Target, ribosome-binding factor A from Psittacicella: MQKNFKRSDRVASEIQKQLSIILQREINANEYGLISVNKIEISPDLMYVKAFVSFLDLGNSNLLSTEEKLKHLSKQTPYIRSLLSKSVKLRVVPEIRFIHDDSADKLDHMNRLIKSINKTA

Starting nanobody binder, numbered sequentially along the chain: EVQLVESGGGLVQPGGSLRLSCAASGFYDEDYSMSWVRQAPGKGLEWVATISGDGGVTDYVDSVKGRFTISRDNAKKSLYLQMNSLRAEDTAVYYCAKGAFPPRSGGSRGQGTLVTVSS

The two are predicted to dock like this:
């Protein structure tokens, strides 16, 4: 039985790796917090990518709202795509859309509620 | 950390040109993108242009596309902004900054260089 190993799964994995490196390099964590690329969804024709991202605020990094951070990231998508094209070996680099993944925000919100009841160090 | 010093600003008439320079000292990482940001009187910081570490990728805010050119010389630890066809709305203090995203704090930035476009 031949395994269903899709080229799209390999491409998605490589894009997730390289995009994570790029965003870590290019984003100031003091202003944006820690950015995580949680999931990549890629179209069957490899032409379109949804990159699900989250921002973990650390200390004063929350002066920008999540909406503002996502807006800034989205404005820089063509530039980030161009960096990605130099990092991945694809003839055509997919279009990228950044989507906010609120599952990490929900966990962070719950943790802040817990800490607001308890004293923190 | 990197220290950044901007220069090359001045008073210029509409349609004129200026070339801004940014000299880096201290820790300079050729792998990071560098950006120009500007702050018009009474306004917040606006991202203007970004260039990749090797200089091979650039991007610009729509209002300056075709008029401004960002470049860098890693051997001289320098970043440049050639500004042509200047308009009154380009009047601002210009800062260079590390990274691709417009920083609220400017990351590592100097005092800036003032560009005034006025008749």
């Amino acid at each position: 039985m031949q395994k269903n190993f899709k080229r799209s799964d390999r491409v998605a994995s490589e894009i997730q790796k390289q995009l994570s490196i790029i965003l870590q390099r290019e984003i100031n964590a003091n202003e944006y917090g820690l950015i995580s690329v949680n999931k990549i969804e890629i179209s069957p024709d490899l032409m379109y990518v949804k990159a699900f991202v989250s921002f973990l605020d650390l200390g004063n990094s929350n002066l920008l709202s999540t909406e503002e951070k996502l807006k800034h990231l989205s404005k820089q998508t063509p530039y980030i795509r161009s960096l990605l094209s130099k990092s991945v070996k694809l003839r055509v680099v997919p279009e990228i859309r950044f989507i906010h993944d609120d599952s990490a925000d929900k966990l962070d919100h719950m943790n802040r509620l817990i800490k607001s009841i308890n004293k923190t160090a | 950390e990197v220290q950044l010093v901007e220069s090359g600003g001045g008073l210029v008439q509409p349609g004129g040109s200026l070339r801004l320079s940014c000299a880096a000292s201290g820790f300079y990482d050729e792998d990071y993108s560098m950006s120009w940001v500007r702050q018009a009187p009474g306004k917040g910081l606006e991202w203007v242009a970004t260039i990749s570490g090797d200089g091979g990728v650039t991007d610009y805010v729509d209002s300056v596309k075709g008029r401004f050119t960002i470049s860098r010389d890693n051997a001289k630890k320098s970043l440049y902004l050639q500004m042509n066809s200047l308009r009154a709305e380009d009047t601002a203090v210009y800062y260079c900054a590390k990274g691709a995203f417009p920083p609220r704090s400017g990351g590592s930035r100097g005092q800036g260089t003032l560009v005034t476009v006025s008749s």

All structures and changes in binding were computed, not measured.

## Mutant 1: F101E

F101E replaced a CDR3 phenylalanine that lay against target residues Glu26, Ile27, Tyr32, His72, Leu73, Gln76 and Ile80. Carrying it, the binder was predicted to be severely impaired relative to the starting design, which was retained. No reliable pose emerged, probably because a carboxylate was poorly suited to a largely hydrophobic pocket bordered by the acidic Glu26.

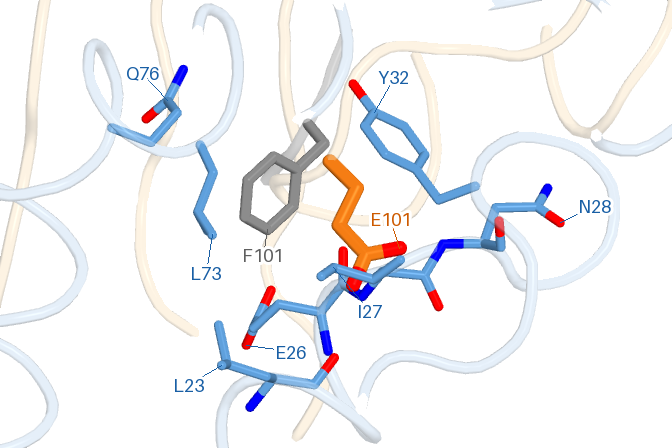
F101E superposed on the earlier pose, with the old side chain gray, the new one orange and target residues, including Ile27, Tyr32 and Leu73, blue. Here and below, any dashes link polar atoms that lie close in one sampled model; some don't hold up in repeat predictions, and the text doesn't count them.

## Mutant 2: V57L and F101L

V57L lengthened a CDR2 valine touching target Tyr79, Ser82, Leu83 and Lys86, while F101L replaced the pocket phenylalanine. After these substitutions, the binder was expected to bind more tightly, and both were carried forward. Leu57 kept all the valine's partners except Tyr79, and Leu101 still met target Ile27, Tyr32, His72, Leu73 and Gln76. Binder Pro102 and Ser108 gained contacts with target His72 and Glu31, respectively. CDR3 may have settled better around a smaller hydrophobic residue, but neither substitution could be credited alone.

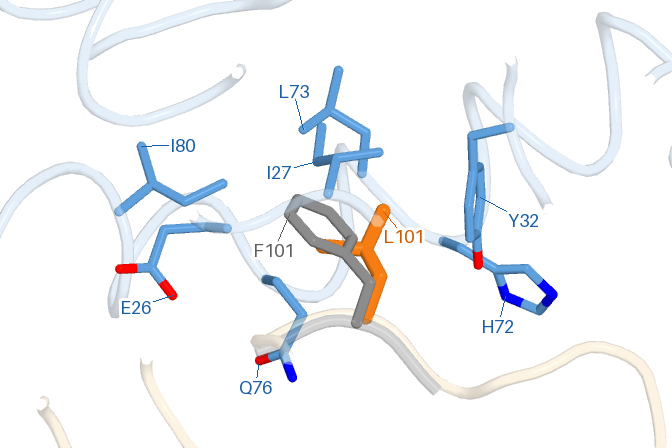
F101L among target Ile27, Tyr32, His72, Leu73 and Gln76.

## Mutant 3: G56D

G56D added an acidic side chain to a CDR2 glycine that only grazed target Lys86. This mutant was computed to bind more favorably than the best design so far and took its place. Asp56 formed a salt bridge with Lys86, already the partner of binder Asp54. This charge pairing plausibly outweighed the loss of binder Ser108's contacts with target Glu31.

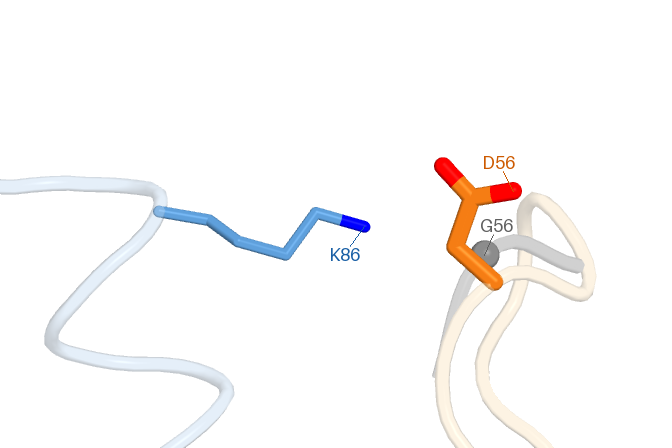
G56D beside target Lys86.

## Mutant 4: T50Y and G99Y

T50Y replaced a CDR2 threonine resting on target Tyr79, and G99Y a CDR3 glycine in marginal contact with target Glu26. The mutant was predicted to bind far less strongly and was discarded. It could not be placed with confidence, suggesting that one or both rings lacked room.

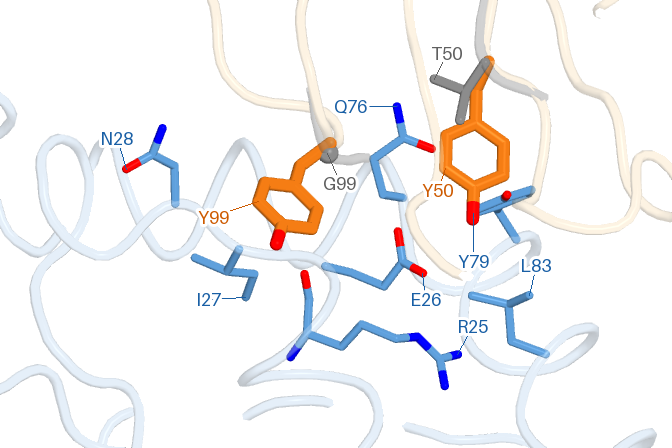
T50Y and G99Y superposed on the earlier pose, near target Glu26 and Tyr79.

## Mutant 5: D31Y and G99Y

Here G99Y accompanied D31Y, at a CDR1 aspartate that brushed target Arg25 and Glu26. With this pair, the binder was expected to bind much less avidly, and neither substitution was kept. Again the pose was uncertain. The shared G99Y was the natural suspect, although it was never tested alone.

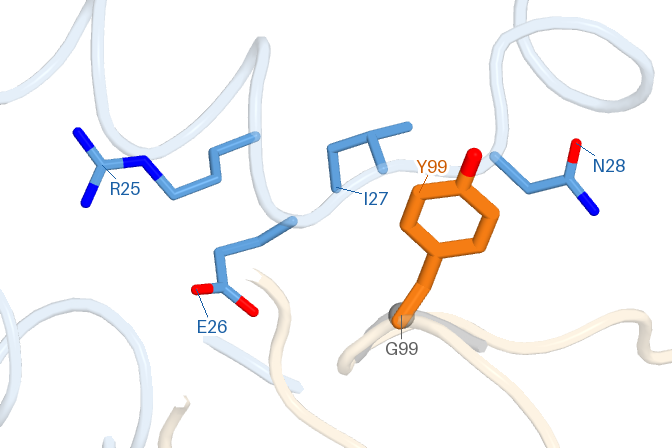
G99Y near target Arg25, Glu26, Ile27 and Asn28.

## Mutant 6: L101K and P102V

L101K replaced the pocket leucine, and P102V a proline that touched target His72 and made a backbone hydrogen bond with target Tyr32. Carrying both, the binder was greatly impaired in predicted binding, and the best design so far stood. No dependable pose was found. Burying a charge at position 101 may again have been costly, though the valine could also have contributed.

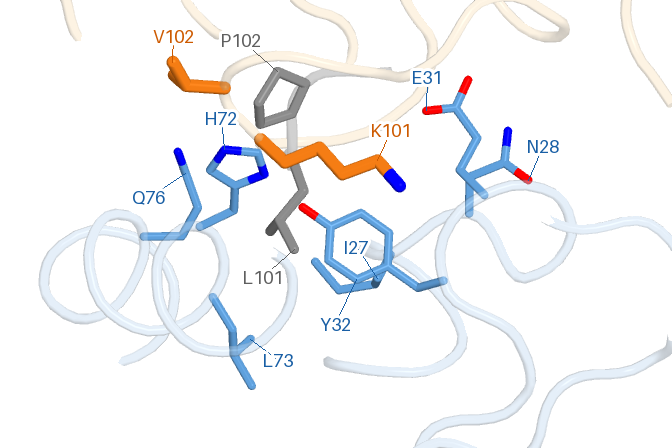
L101K and P102V among target Ile27, Tyr32, His72 and Leu73.

## Mutant 7: L101Y

L101Y placed a tyrosine where leucine met target Ile27, Tyr32, His72, Leu73 and Gln76. After this substitution, the binder was predicted to bind far more loosely, so leucine stayed. Tyr101 touched only target Gln76 and Tyr79, and binder Trp47 and Pro102 lost their contacts. Since phenylalanine had occupied the pocket, the obstacle was probably the added hydroxyl more than the ring.

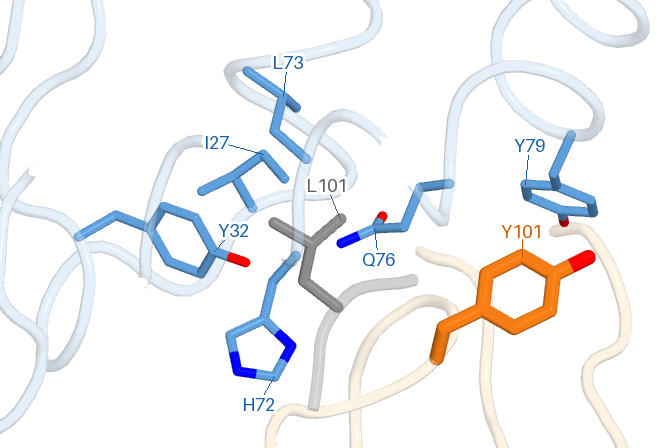
L101Y with target Ile27, Tyr32, Gln76 and Tyr79.

## Mutant 8: S33H and R104H

S33H replaced a CDR1 serine hydrogen-bonded to target Glu26 and Tyr79. R104H replaced a CDR3 arginine that lay against target Asn62 and Leu64 and made a backbone hydrogen bond with Glu31. The mutant was computed to bind much less favorably than the best design so far and was set aside. Without a trustworthy pose the cause was unresolved, but histidine may have been too bulky to preserve the serine's bonds.

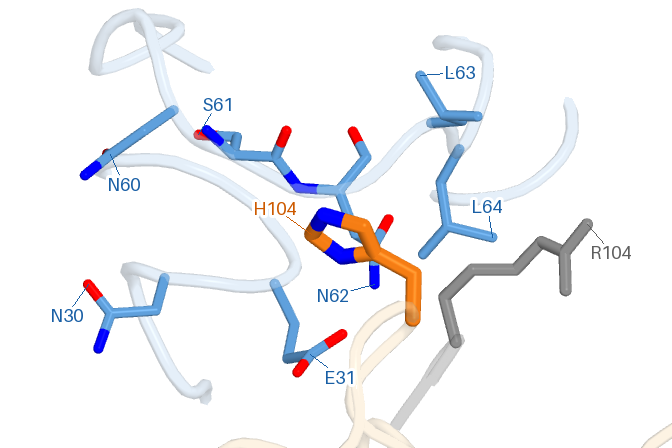
R104H superposed on the earlier pose, near target Glu31, Asn62 and Leu64.

## Mutant 9: S52G

S52G removed the side chain of a CDR2 serine joined to target Tyr79 by a backbone hydrogen bond. The mutant was predicted to bind less strongly, and serine was retained. That bond survived, while binder Ser105 gained hydrogen bonds to target Glu31 and binder Arg104 left target Asn62. These contacts did not explain the decline, which may have reflected a more flexible loop.

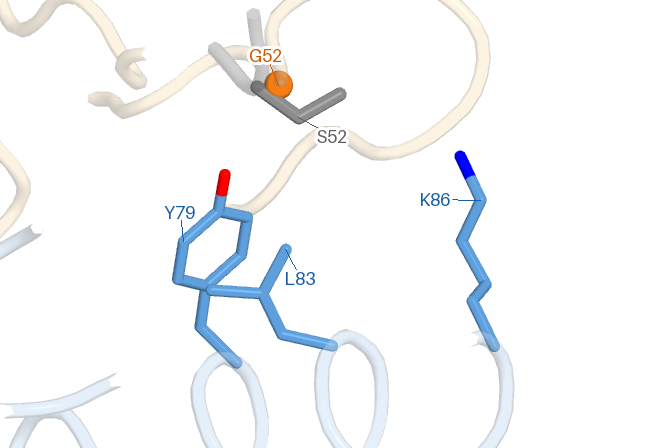
S52G near target Tyr79, Leu83 and Lys86.

## Mutant 10: S105I

S105I altered a CDR3 serine with no persistent target contact in the best design so far. With it, the binder was expected to bind much as before, and it was not adopted. Ile105 reached target Leu63 and binder Ala100 met target Glu26, but binder Arg104 lost its bond to target Glu31 and its contact with Asn62. The gains and losses perhaps cancelled.

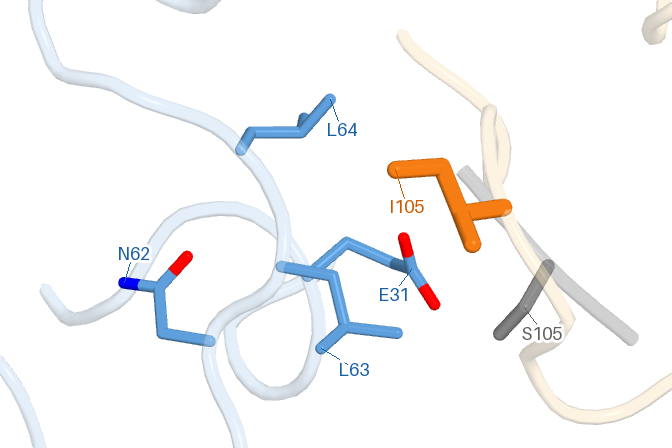
S105I near target Glu31, Asn62, Leu63 and Leu64.

## Mutant 11: Y32M and P102L

Y32M replaced the binder's CDR1 tyrosine, which leaned on target Arg25, and P102L the proline contacting target Tyr32 and His72. Carrying both, the binder was greatly improved in predicted binding and became the best design so far. Met32 lay along target Arg25, Glu26, Ile27 and Asn28, while Leu102 preserved the proline's contacts. Binder Lys98 gained target Asn28, Arg104 traded target Asn62 for Leu63, and Leu101 lost target His72. Flexible methionine may have followed the surface better than a rigid ring, although this mutant did not separate the two substitutions.

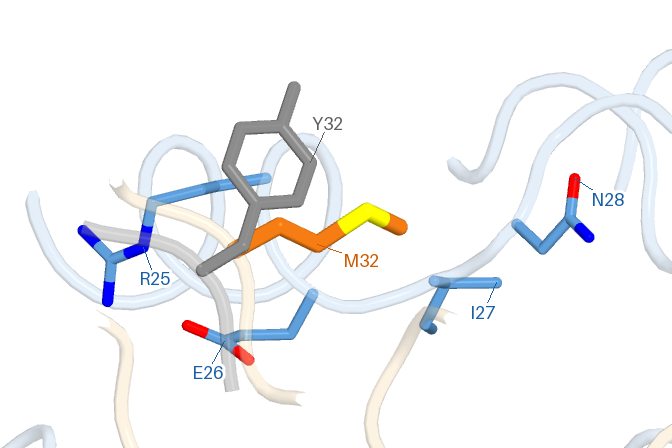
Y32M alongside target Arg25, Glu26, Ile27 and Asn28.

## Mutant 12: S52T and A100Y

S52T added a methyl group to the serine bonded to target Tyr79. A100Y enlarged a CDR3 alanine that touched the same tyrosine and made backbone hydrogen bonds with target Glu26 and Gln76. The mutant was computed to bind far less favorably than the best design so far and was dropped. It had no well-defined pose, possibly because a large ring forced the CDR3 backbone from its partners, though an effect of Thr52 could not be excluded.

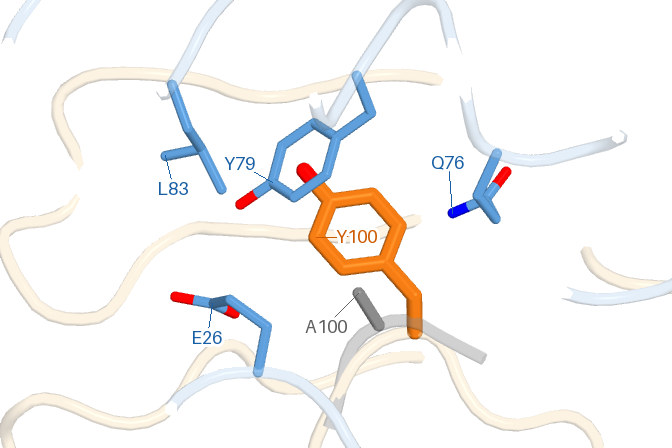
A100Y superposed on the earlier pose, near target Glu26, Gln76 and Tyr79.

## Mutant 13: L102V

L102V shortened the CDR3 leucine resting against target His72. After this substitution, the binder was expected to bind more loosely, so Leu102 remained. Val102 kept the backbone hydrogen bond with target Tyr32 but lost His72. Both proline and leucine had touched that histidine, suggesting that valine's shape suited it less well.

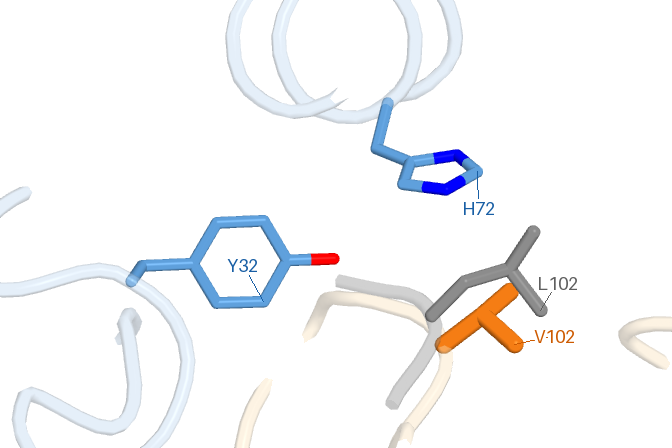
L102V beside target Tyr32 and His72.

## Mutant 14: L57I

L57I exchanged the leucine on target Ser82, Leu83 and Lys86 for its isomer. The mutant's predicted binding was about as strong as before, and leucine was kept. Ile57 held the same partners, and both it and binder Asp59 gained contact with target Tyr79. The site apparently accepted either branching pattern, with no evident benefit from the added contacts.

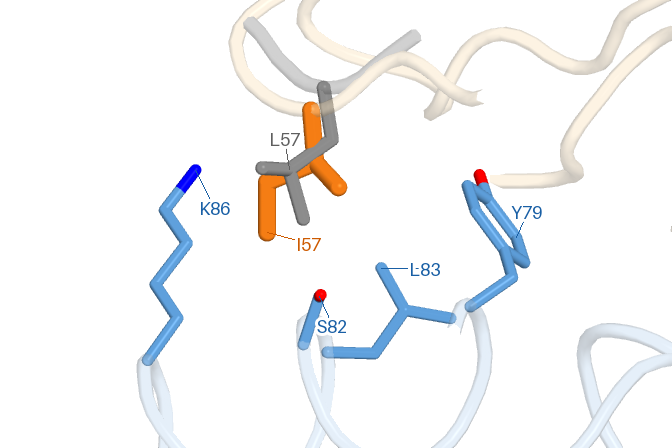
L57I against target Tyr79, Ser82, Leu83 and Lys86.

## Mutant 15: L57I and A100G

L57I was combined with A100G, which stripped the methyl group from the alanine lying on target Tyr79. With both, the binder was predicted to bind far less avidly, and the pair was rejected. No convincing pose remained. Because L57I alone had been neutral, A100G was the probable cause, perhaps through lost packing and a loosening of the backbone that bonded to target Glu26 and Gln76.

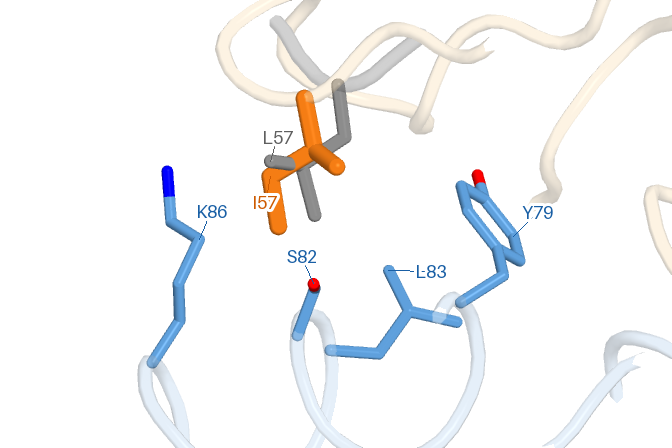
L57I with target Tyr79, Ser82, Leu83 and Lys86.

## Mutant 16: M32Y and L57I

L57I was next paired with M32Y, which restored tyrosine where methionine had spanned target Arg25 to Asn28. This mutant was computed to bind less favorably than the best design so far and was not kept. Ile57 behaved as it had alone, but binder Tyr32 reached only Arg25, and binder Lys98 lost Asn28. The comparison implied that methionine's broader contact had contributed to the gain in mutant 11.

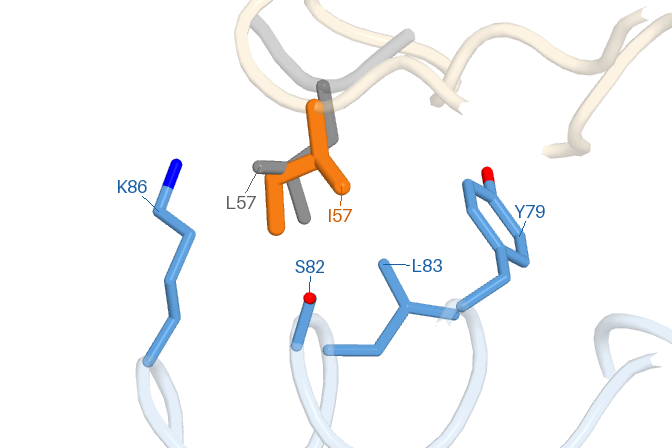
L57I near target Tyr79, Ser82, Leu83 and Lys86.

## Mutant 17: M32L and S52L

M32L replaced that same methionine, and S52L the serine bonded to target Tyr79. The mutant was expected to bind much less strongly and was discarded. Its pose could not be established. Leucine may have crowded position 52 or lacked methionine's reach at position 32, but the effects were inseparable.

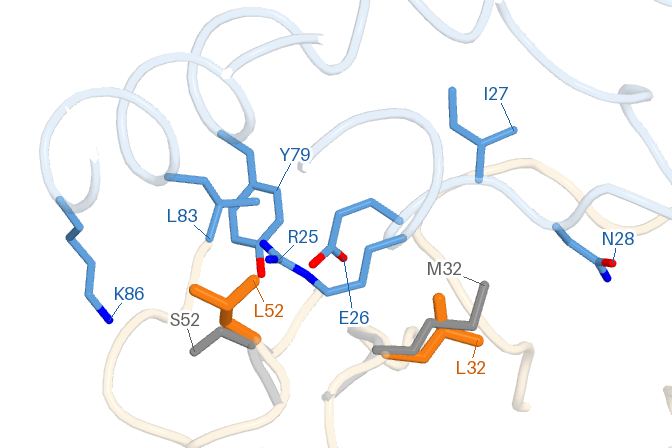
M32L and S52L superposed on the earlier pose, near target Arg25 to Asn28 and Tyr79.

## The resulting design and the target's preferences

The best design overall was mutant 11, which carried Y32M, G56D, V57L, F101L and P102L. It had a confidently modelled interface and was predicted to bind far better than the starting nanobody.

Its sequence was: EVQLVESGGGLVQPGGSLRLSCAASGFYDEDMSMSWVRQAPGKGLEWVATISGDGDLTDYVDSVKGRFTISRDNAKKSLYLQMNSLRAEDTAVYYCAKGALLPRSGGSRGQGTLVTVSS

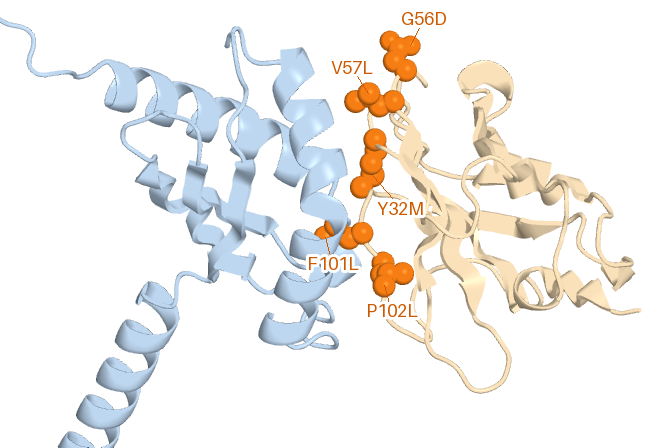
The final complex, with the target pale blue, the binder pale orange and side chains differing from the start as orange spheres.

The predictions favored a hydrophobic residue at binder position 101, with leucine in the best design filling the pocket of target Ile27, Tyr32, Leu73 and Gln76. On either side, they favored alanine at 100, lying on target Tyr79 with backbone bonds to Glu26 and Gln76, and a residue at 102 that reached target His72, as leucine did. Binder Arg104 extended this surface to target Glu31, Leu63 and Leu64.

In CDR1, the models preferred methionine at 32 along target Arg25 to Asn28, beside the hydrogen-bonding Ser33. In CDR2, they favored serine at 52, aspartates at 54 and 56 around target Lys86, and either leucine or isoleucine at 57.

The predictions argued against charge or tyrosine at binder position 101, valine at 102, and glycine at 52 or 100. Bulky residues at 33, 50, 52, 99 and 100 also appeared best avoided, although that evidence came entirely from double mutants.